Biochemist: A tyrosine on the helical face of our target, a DUF2489 domain-containing protein from Chloroflexota, meets both CDR2 and CDR3 of the starting nanobody. Here are the two chains.

Target: MTDHILKEIEKIGGWAEELIHKTQDMQQDDAQQVYAAAEELYHVWQTILNTEQLTPDEAIQAMKELRRPLNTISGFTHPHVVSQYENIPDDIQKLYQRIQSSSARLVNEMMDALGI

Starting nanobody: QVQLVETGGGLVQAGGSLRLSCAASGNISSSSPMGWFRQAPGKQRELVAAISIFQIARYADSVKGRFTISRDNTKGSVYLQMNSLKPEDTAVYYCAALTLRGPNYEALYWGRGTQVTVSS

Predicted complex (target, then binder):
Amino acid sequence: MTDHILKEIEKIGGWAEELIHKTQDMQQDDAQQVYAAAEELYHVWQTILNTEQLTPDEAIQAMKELRRPLNTISGFTHPHVVSQYENIPDDIQKLYQRIQSSSARLVNEMMDALGI
Amino acid sequence: QVQLVETGGGLVQAGGSLRLSCAASGNISSSSPMGWFRQAPGKQRELVAAISIFQIARYADSVKGRFTISRDNTKGSVYLQMNSLKPEDTAVYYCAALTLRGPNYEALYWGRGTQVTVSS
């Protein structure tokens, strides 16, 4: 299976896992939240892929379930939040930028895939 | 109720290969990191390889380049391909469902184990 949305979720999860390994204290706790949200997002999207045709109401409900983990990912990786951490190395800053960029694209891609 | 069942162990000559499989009940293999541990007689159980649901694999230094962990989220199965086996790889190998706590994996559930014996 080569679903590009699942692949993008995998990238976000991998980058969050990298953050957990490279950070400490509150920053690491926040990265754990992003990682857990990526796991939730993966599970929900995989369930959608394994579901035969969704009704319009089911597509709307599916997007509601996706929104919670997407909001967590974008919230913890938002530039205003990330700027509150002290002394962020360049490689860590790039991880946050990649996660935020990917999560923003995912919202539109998921809505397009669900036909809403 | 979580159940993990390992298969594929046995006796093999040094330099040989084995492929271990772990069947997990429900969607555990698709919903959590998974790993393989081993325990040789008189030694502590050690992590051999782990794989996140995002397909990120990590290995003990002693097995890098020889062992490959993989997962099939469709079947709910996790595999350990062991190549270029050495007598020091002799151990009981355990499949485990993991959680990532900070930078470390912690086992939540264990399989019963499968014996791997590598003869010289």
């Amino acid at each position: 299976m080569t679903d590009h949305i699942l692949k993008e979720i995998e990238k976000i999860g991998g980058w969050a896992e990298e953050l957990i390994h490279k950070t400490q204290d509150m920053q690491q706790d926040d990265a754990q939240q992003v990682y857990a949200a990526a796991e939730e997002l993966y599970h929900v999207w995989q369930t959608i892929l394994n579901t035969e045709q969704l009704t319009p109401d089911e597509a709307i409900q599916a997007m509601k379930e996706l929104r919670r983990p997407l909001n967590t990912i974008s919230g913890f990786t938002h530039p205003h939040v990330v700027s509150q951490y002290e002394n962020i190395p360049d490689d860590i800053q790039k991880l946050y930028q990649r996660i935020q960029s990917s999560s923003a694209r995912l919202v539109n891609e998921m809505m397009d895939a669900l036909g809403i | 109720q979580v159940q993990l069942v390992e298969t594929g162990g046995g006796l093999v000559q040094a330099g040989g290969s084995l492929r271990l499989s772990c069947a997990a009940s429900g969607n555990i293999s698709s919903s959590s990191p998974m790993g393989w541990f081993r325990q040789a007689p008189g030694k502590q159980r050690e992590l051999v390889a782990a794989i996140s649901i995002f397909q990120i694999a990590r290995y003990a230094d002693s097995v890098k380049g020889r062992f490959t962990i993989s997962r099939d989220n469709t079947k709910g199965s996790v595999y350990l391909q062991m190549n270029s086996l050495k007598p020091e790889d002799t151990a009981v190998y355990y499949c485990a469902a993991l959680t990532l706590r900070g930078p470390n994996y912690e086992a939540l559930y264990w399989g019963r184990g499968t014996q791997v014996t590598v003869s010289s």

Structural biologist: That is the target's Tyr35, with numbering sequential along each chain rather than by an antibody scheme. Every structure and change in binding here is computed, not measured. Each variant is built on the incumbent, the best design so far, and compared with it.

Biochemist: The nanobody's Glu106, in CDR3, has no steady contact with the target. Is binding lost with Glu106Ile?

Structural biologist: No, it's predicted to be preserved. Isoleucine finds no steady partner either, so the position probably matters little to the interface. The starting design remains the incumbent.

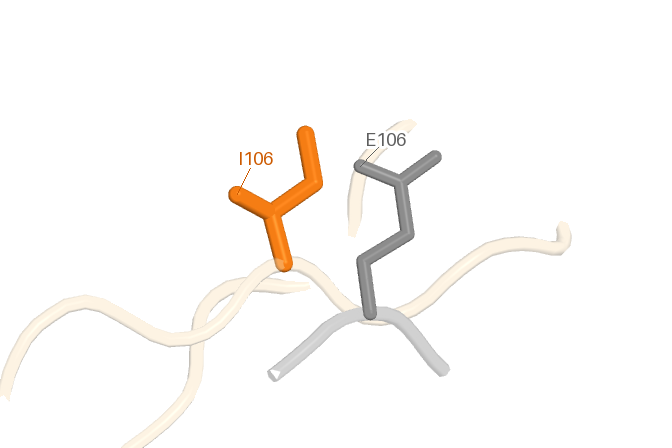
Glu106Ile, with no target residue near enough to draw; close-ups show the old side chain in gray, the new in orange and target residues in blue. The close-ups each come from a single predicted structure, whose polar contacts are dashed; the discussion ignores those that don't recur across predictions.

Biochemist: Ser31, in CDR1, also lacks a steady contact. Where does Ser31Ile stand?

Structural biologist: Ahead in predicted binding, and it becomes the incumbent. Isoleucine packs against the target's His43, plausibly because a larger, nonpolar side chain can reach a ring that serine misses.

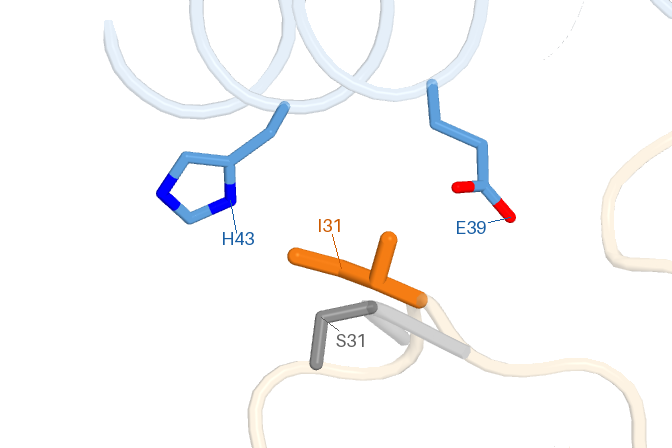
Ser31Ile beside target Glu39 and His43.

Biochemist: Leu100, in CDR3, packs against target Glu17 and Tyr35, and its backbone hydrogen-bonds to Gln32. What happens with Leu100Phe?

Structural biologist: Predicted binding gets weaker, so leucine stays. The variant has no reliable pose, and I can only suggest that a flat, rigid ring fits this space less well.

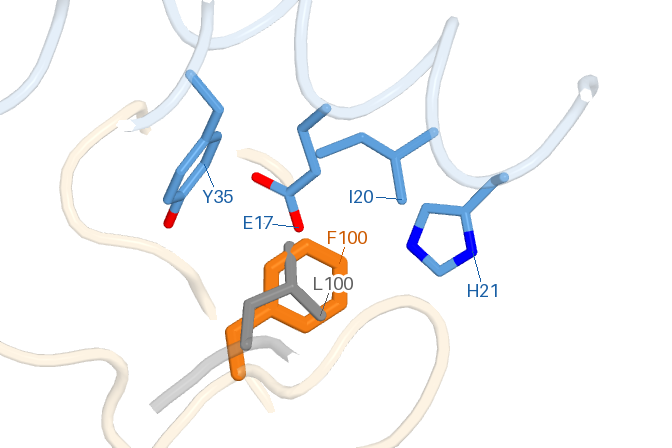
Leu100Phe with target Glu17, Ile20, His21 and Tyr35.

Biochemist: Pro103, also in CDR3, just grazes target Ile20, His21 and Gln28. Would Pro103Leu strengthen the grip?

Structural biologist: No, the predicted grip is far weaker, and we keep the incumbent. The complex can't be placed with confidence. Perhaps a longer side chain has no room so close to the target.

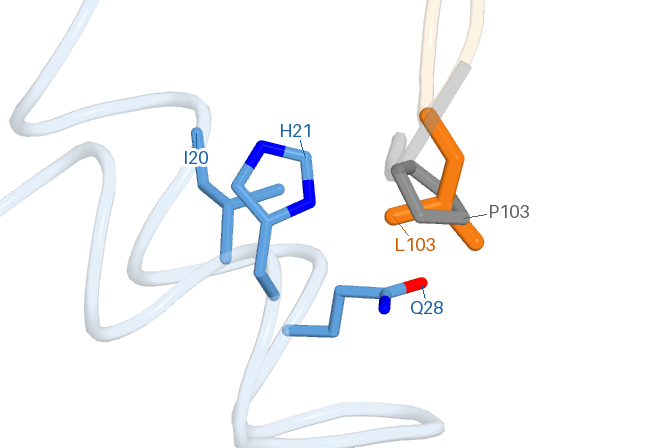
Pro103Leu near target Ile20, His21 and Gln28.

Biochemist: What verdict would you give Pro103Gly, replacing that same lightly touching proline?

Structural biologist: Favourable; predicted binding goes up, and glycine is carried forward. It brushes the same target residues, so new contacts don't explain the gain. Given the leucine result, I suspect the loop benefits from less bulk and a freer backbone.

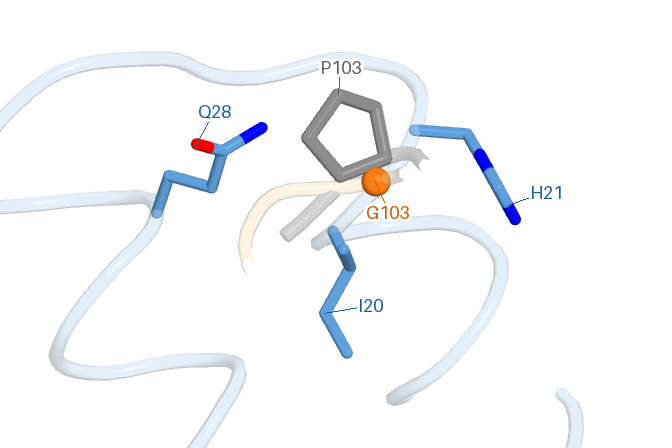
Pro103Gly near target Ile20, His21 and Gln28.

Biochemist: Ser29, in CDR1, hydrogen-bonds through its backbone to the target's His43. What is the expected affinity change for Ser29Phe?

Structural biologist: A large predicted decrease, so serine stays. Phenylalanine makes no steady contact and the backbone bond disappears, although the nanobody's Leu100 gains packing against target Ile20. A backbone bond depends on how the loop lies, and the ring may disturb that.

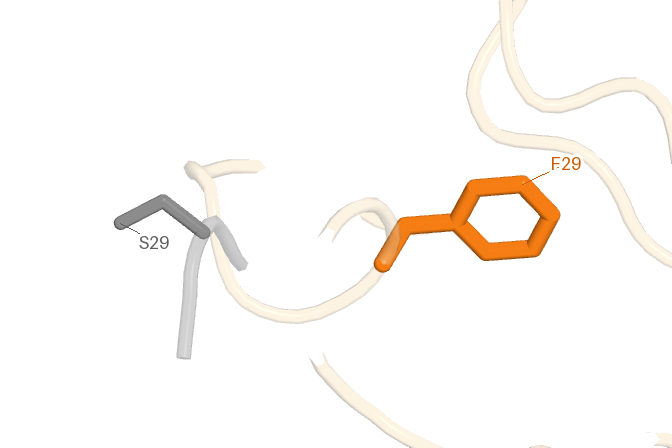
Ser29Phe, with the old binder laid onto the new pose and no target residue near enough to draw.

Biochemist: In CDR2, Ser52 hydrogen-bonds to target Glu17, and Arg58 packs against target His21. Is binding lost with Ser52Gln and Arg58Gly together?

Structural biologist: Yes, predicted binding declines sharply, and neither is kept. No dependable pose emerges. Glutamine may be too long for serine's bond, while glycine removes both packing and a positive charge near Glu17, but I can't divide the blame.

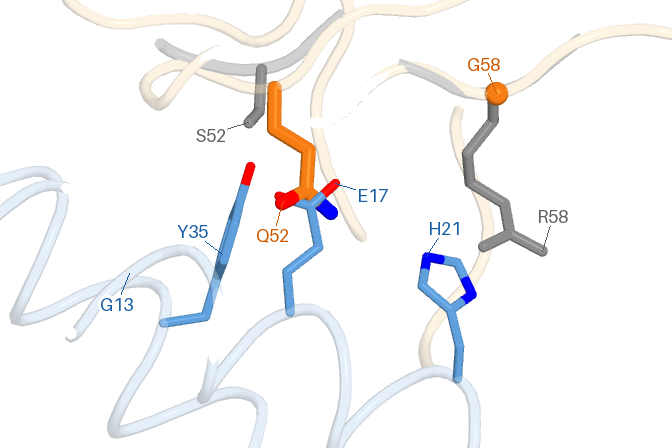
Ser52Gln and Arg58Gly laid onto the earlier design's pose, with target Gly13, Glu17, His21 and Tyr35.

Biochemist: Ser32, in CDR1, hydrogen-bonds to target Glu39 and packs against it. Where does Ser32Asn stand against the incumbent?

Structural biologist: Far behind in the predictions, so it is dropped. Asparagine holds no steady contact. The nanobody's Ile53 gains packing on Glu39, but its framework Asn73 loses a hydrogen bond to target Tyr42. Polarity alone seems insufficient; the short hydroxyl probably supplies the geometry this spot needs.

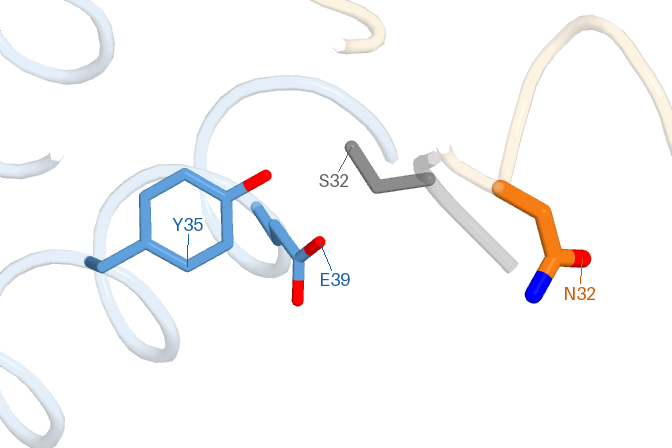
Ser32Asn with target Tyr35 and Glu39.

Biochemist: Phe54, in CDR2, lies against target Glu10, Gly13, Tyr35, Ala38, Glu39 and Tyr42. What happens with Phe54His?

Structural biologist: Predicted binding gets much weaker, and phenylalanine stays. The variant's pose is uncertain. Small residues like glycine and alanine leave hollows on helices, and a smaller, polar ring probably fills this one poorly and costs more to pull out of water.

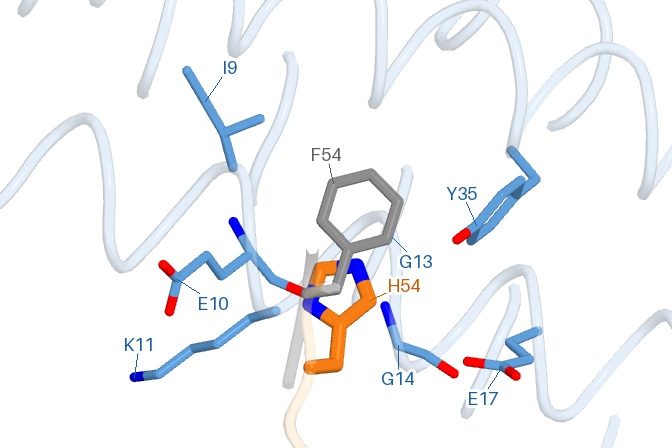
Phe54His among target Ile9, Glu10, Lys11, Gly13, Gly14, Glu17 and Tyr35.

Biochemist: In the incumbent, Ile31 only brushes the target's His43. Would Ile31Thr strengthen the grip?

Structural biologist: No, it's predicted to weaken it greatly, with no trustworthy pose, so isoleucine stays. Serine and threonine both trail isoleucine, suggesting a preference for nonpolar bulk, though so light a contact hardly explains so large a loss.

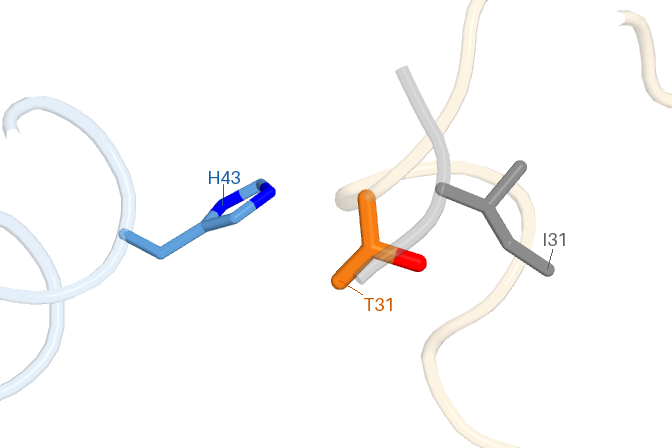
Ile31Thr beside target His43.

Biochemist: Back to Ser52 and its hydrogen bond to target Glu17. What's your verdict on Ser52Pro?

Structural biologist: Very unfavourable in the predictions, and it isn't kept. The binding arrangement becomes uncertain. Proline has no hydroxyl to offer the carboxylate and constrains the backbone, and either could be responsible.

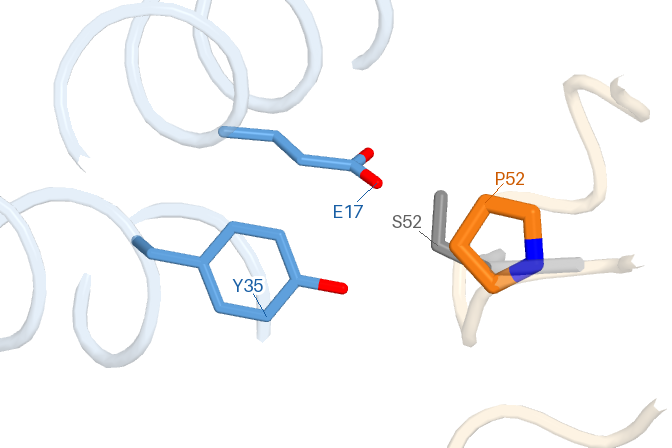
Ser52Pro with target Glu17 and Tyr35.

Biochemist: Ser29 has its backbone bond to target His43, and Pro33, also in CDR1, grazes target Tyr35 and Glu39. What affinity change do you expect from Ser29Lys with Pro33Val?

Structural biologist: A predicted increase, and the pair enters the incumbent. Lysine keeps the backbone bond and adds a hydrogen bond to target Thr47, while valine just brushes Tyr35. Elsewhere on the nanobody, Leu100 gains packing on target Ile20, and Tyr105 loses its hydrogen bond to target Glu17. A flexible, polar side chain may suit position 29 where phenylalanine doesn't, but neither replacement can take the credit alone.

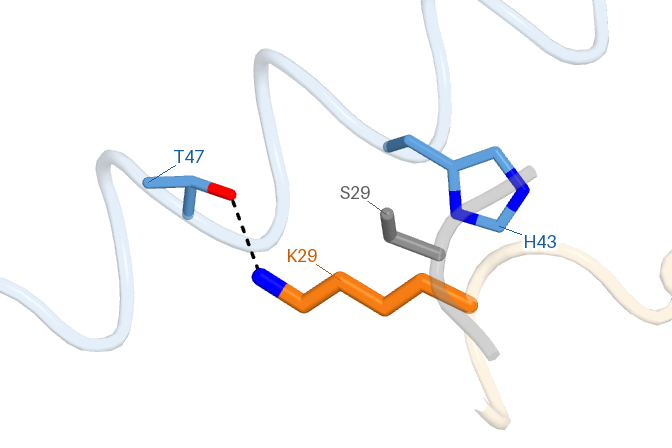
Ser29Lys with target His43 and Thr47.

Biochemist: In CDR3, Arg101 lightly touches target Gln32, and Tyr105 now only skims target Glu17 and His21. Is binding lost with Arg101Leu plus Tyr105Phe?

Structural biologist: Yes, predicted binding falls steeply, and both are discarded. Leucine still brushes Gln32 and phenylalanine Glu17, so the contacts explain little. Both remove polar groups beside polar target residues, which might be the cost.

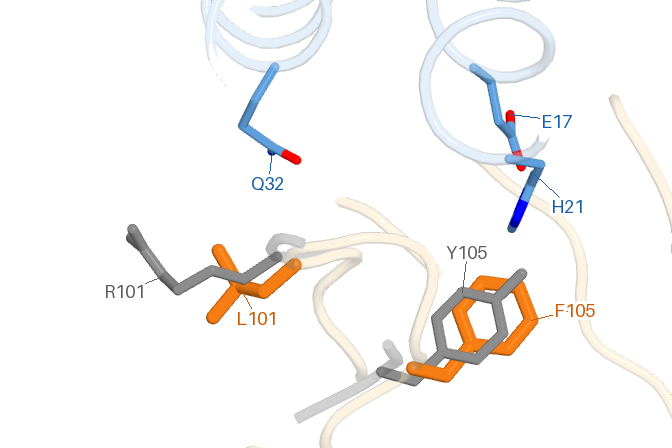
Tyr105Phe and Arg101Leu with target Glu17, His21 and Gln32.

Biochemist: Val33 grazes target Tyr35, while Phe54 packs against target Glu10, Gly13, Tyr35, Ala38 and Glu39. Where does Val33Leu with Phe54Pro stand?

Structural biologist: Far behind in predicted binding, with no credible pose, so the incumbent holds. Losing the phenyl ring is my suspect, given the histidine variant, but the larger leucine could contribute.

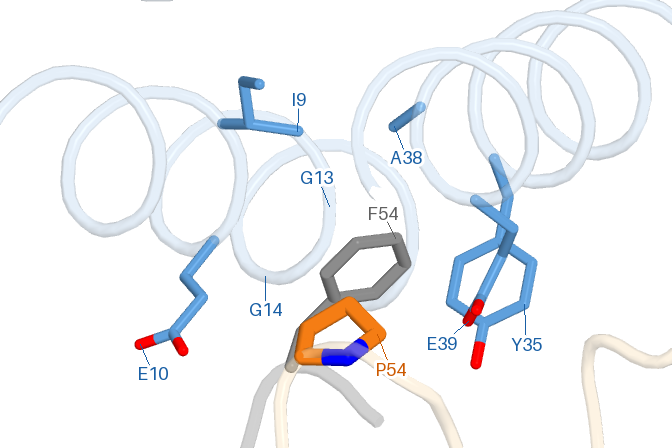
Phe54Pro among target Ile9, Glu10, Gly13, Gly14, Tyr35, Ala38 and Glu39.

Biochemist: Ile56, in CDR2, packs against target Gly14 and Glu17. What happens if we go with Ile56Val?

Structural biologist: Predicted binding improves, and valine joins the incumbent. It packs against the same residues, so the contacts offer no clear explanation. Being one carbon smaller may let it settle more comfortably against the helix at Gly14.

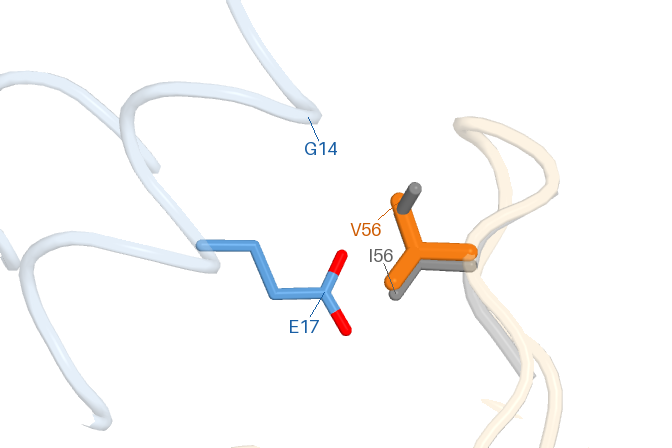
Ile56Val against target Gly14 and Glu17.

Biochemist: Gly102, in CDR3, makes only glancing contact with target Ile20, Gln28 and Gln32. Would Gly102Trp strengthen the grip?

Structural biologist: No, the modelled grip weakens, and glycine stays. Tryptophan makes a backbone hydrogen bond to Gln32, but that needs no side chain, and the starting design's glycine makes it too. The indole may crowd or stiffen the loop.

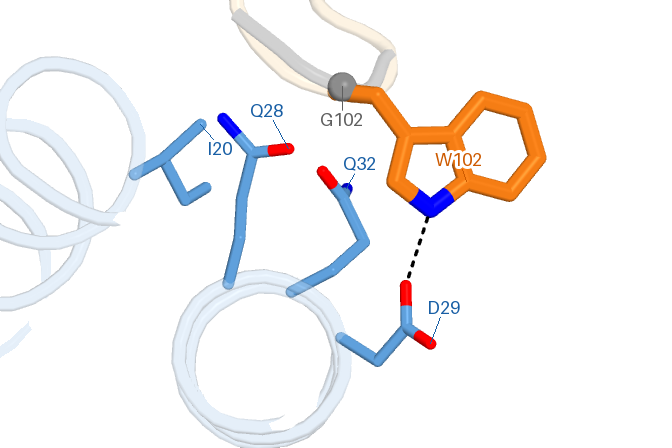
Gly102Trp with target Ile20, Gln28, Asp29 and Gln32.

Biochemist: Arg101 still just touches target Gln32. What verdict would you give Arg101Gln?

Structural biologist: Neutral; predicted binding is flat, so arginine stays. Glutamine brushes Gln32 too, and the nanobody's Gly102 regains its backbone bond to that residue. The positive charge seems dispensable, though this doesn't tell us whether leucine is tolerated, since glutamine is still polar.

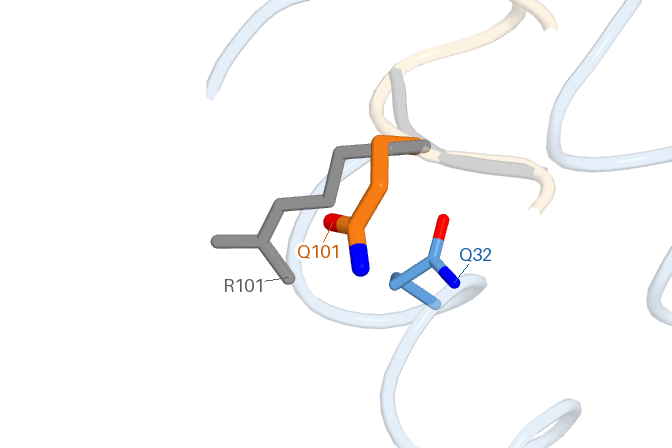
Arg101Gln beside target Gln32.

Biochemist: Leu100 now packs against target Glu17, Ile20, His21 and Tyr35, with its backbone bond to Gln32. What is the expected affinity change for Leu100Gly?

Structural biologist: A large predicted decrease, so leucine stays. Glycine has no steady contact. The nanobody's Arg101 picks up packing on target Tyr35 and a salt bridge to Glu39, without making up the loss. As phenylalanine also does worse, the site seems to want a medium-sized aliphatic side chain.

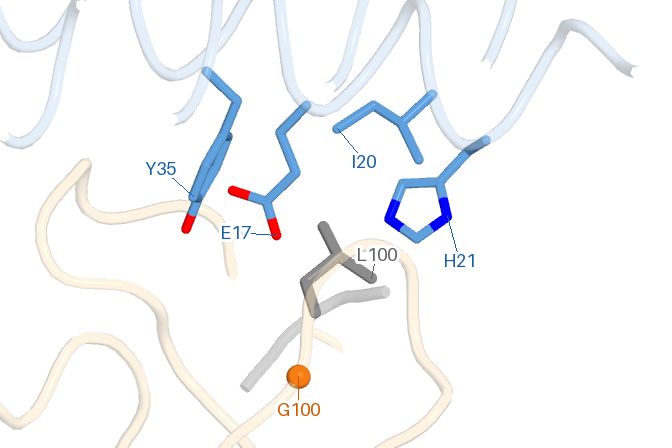
Leu100Gly with target Glu17, Ile20, His21 and Tyr35.

Biochemist: Ser52 hydrogen-bonds to target Glu17, and its neighbour Ile53 packs against target Tyr42. Is binding lost with Ser52Thr and Ile53Met?

Structural biologist: Yes, predicted binding declines, and neither is carried forward. Threonine only grazes Glu17 and Tyr35, while methionine packs against Glu39 and Tyr42. The nanobody's Arg58 gains a salt bridge to target Glu17 and a hydrogen bond to His21. Losing serine's bond may outweigh those gains, as every variant replacing it falls behind, but methionine's part can't be separated.

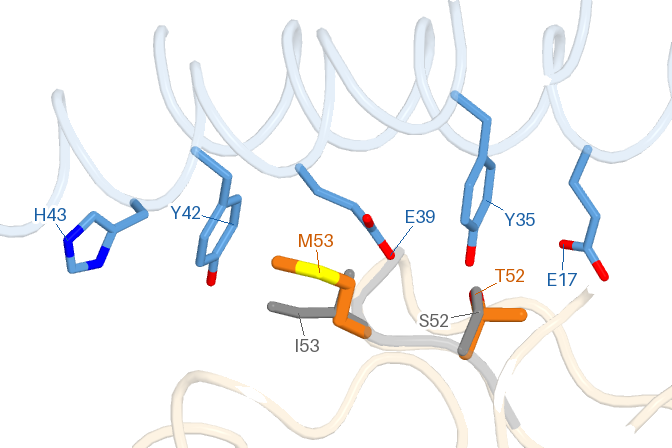
Ile53Met and Ser52Thr with target Glu17, Tyr35, Glu39, Tyr42 and His43.

Biochemist: Which design comes out best overall?

Structural biologist: The one carrying Ser29Lys, Ser31Ile, Pro33Val, Ile56Val and Pro103Gly. Its predicted binding is far better than the starting design's, and its interface is modelled with confidence.

Final nanobody: QVQLVETGGGLVQAGGSLRLSCAASGNIKSISVMGWFRQAPGKQRELVAAISIFQVARYADSVKGRFTISRDNTKGSVYLQMNSLKPEDTAVYYCAALTLRGGNYEALYWGRGTQVTVSS

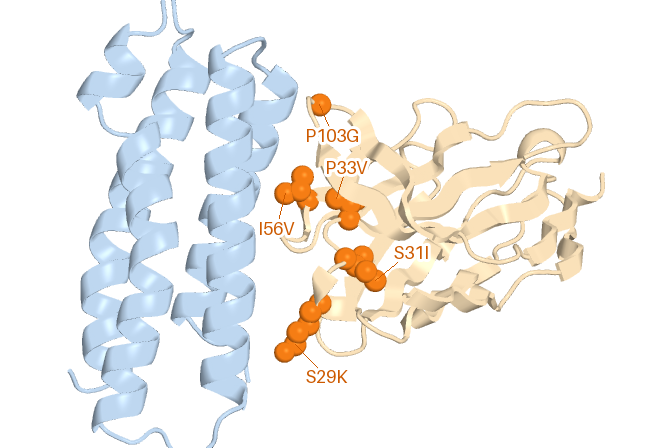
The whole final complex, with the target pale blue, the binder pale orange and side chains that differ from the start as orange spheres.

Biochemist: So what does this target want from a binder?

Structural biologist: The predictions favour nonpolar packing on either side of the target's Tyr35. The binder's Phe54 supplies a phenyl ring against Gly13 and Ala38, and its Leu100 an aliphatic side chain against Glu17, Ile20 and His21, plus a backbone bond to Gln32. They also favour short hydroxyls facing the target's glutamates, with Ser52 bonding to Glu17 and Ser32 to Glu39 and Tyr35.

Around that core, the binder's Ile53 and Asn73 hold target Tyr42, its Arg58 rests on His21, and its Lys29 on His43. The predictions prefer a compact valine at binder position 56, isoleucine at 31, glycines at 102 and 103, and Lys29 and Val33 as a pair.

What they disfavour on the binder is bulk at 102 or 103, phenylalanine at 29, a polar ring at 54, resizing Leu100, replacing Ser32 or Ser52, and making 101 and 105 less polar together. For this target, keeping those close fits appears to count for more than adding contacts.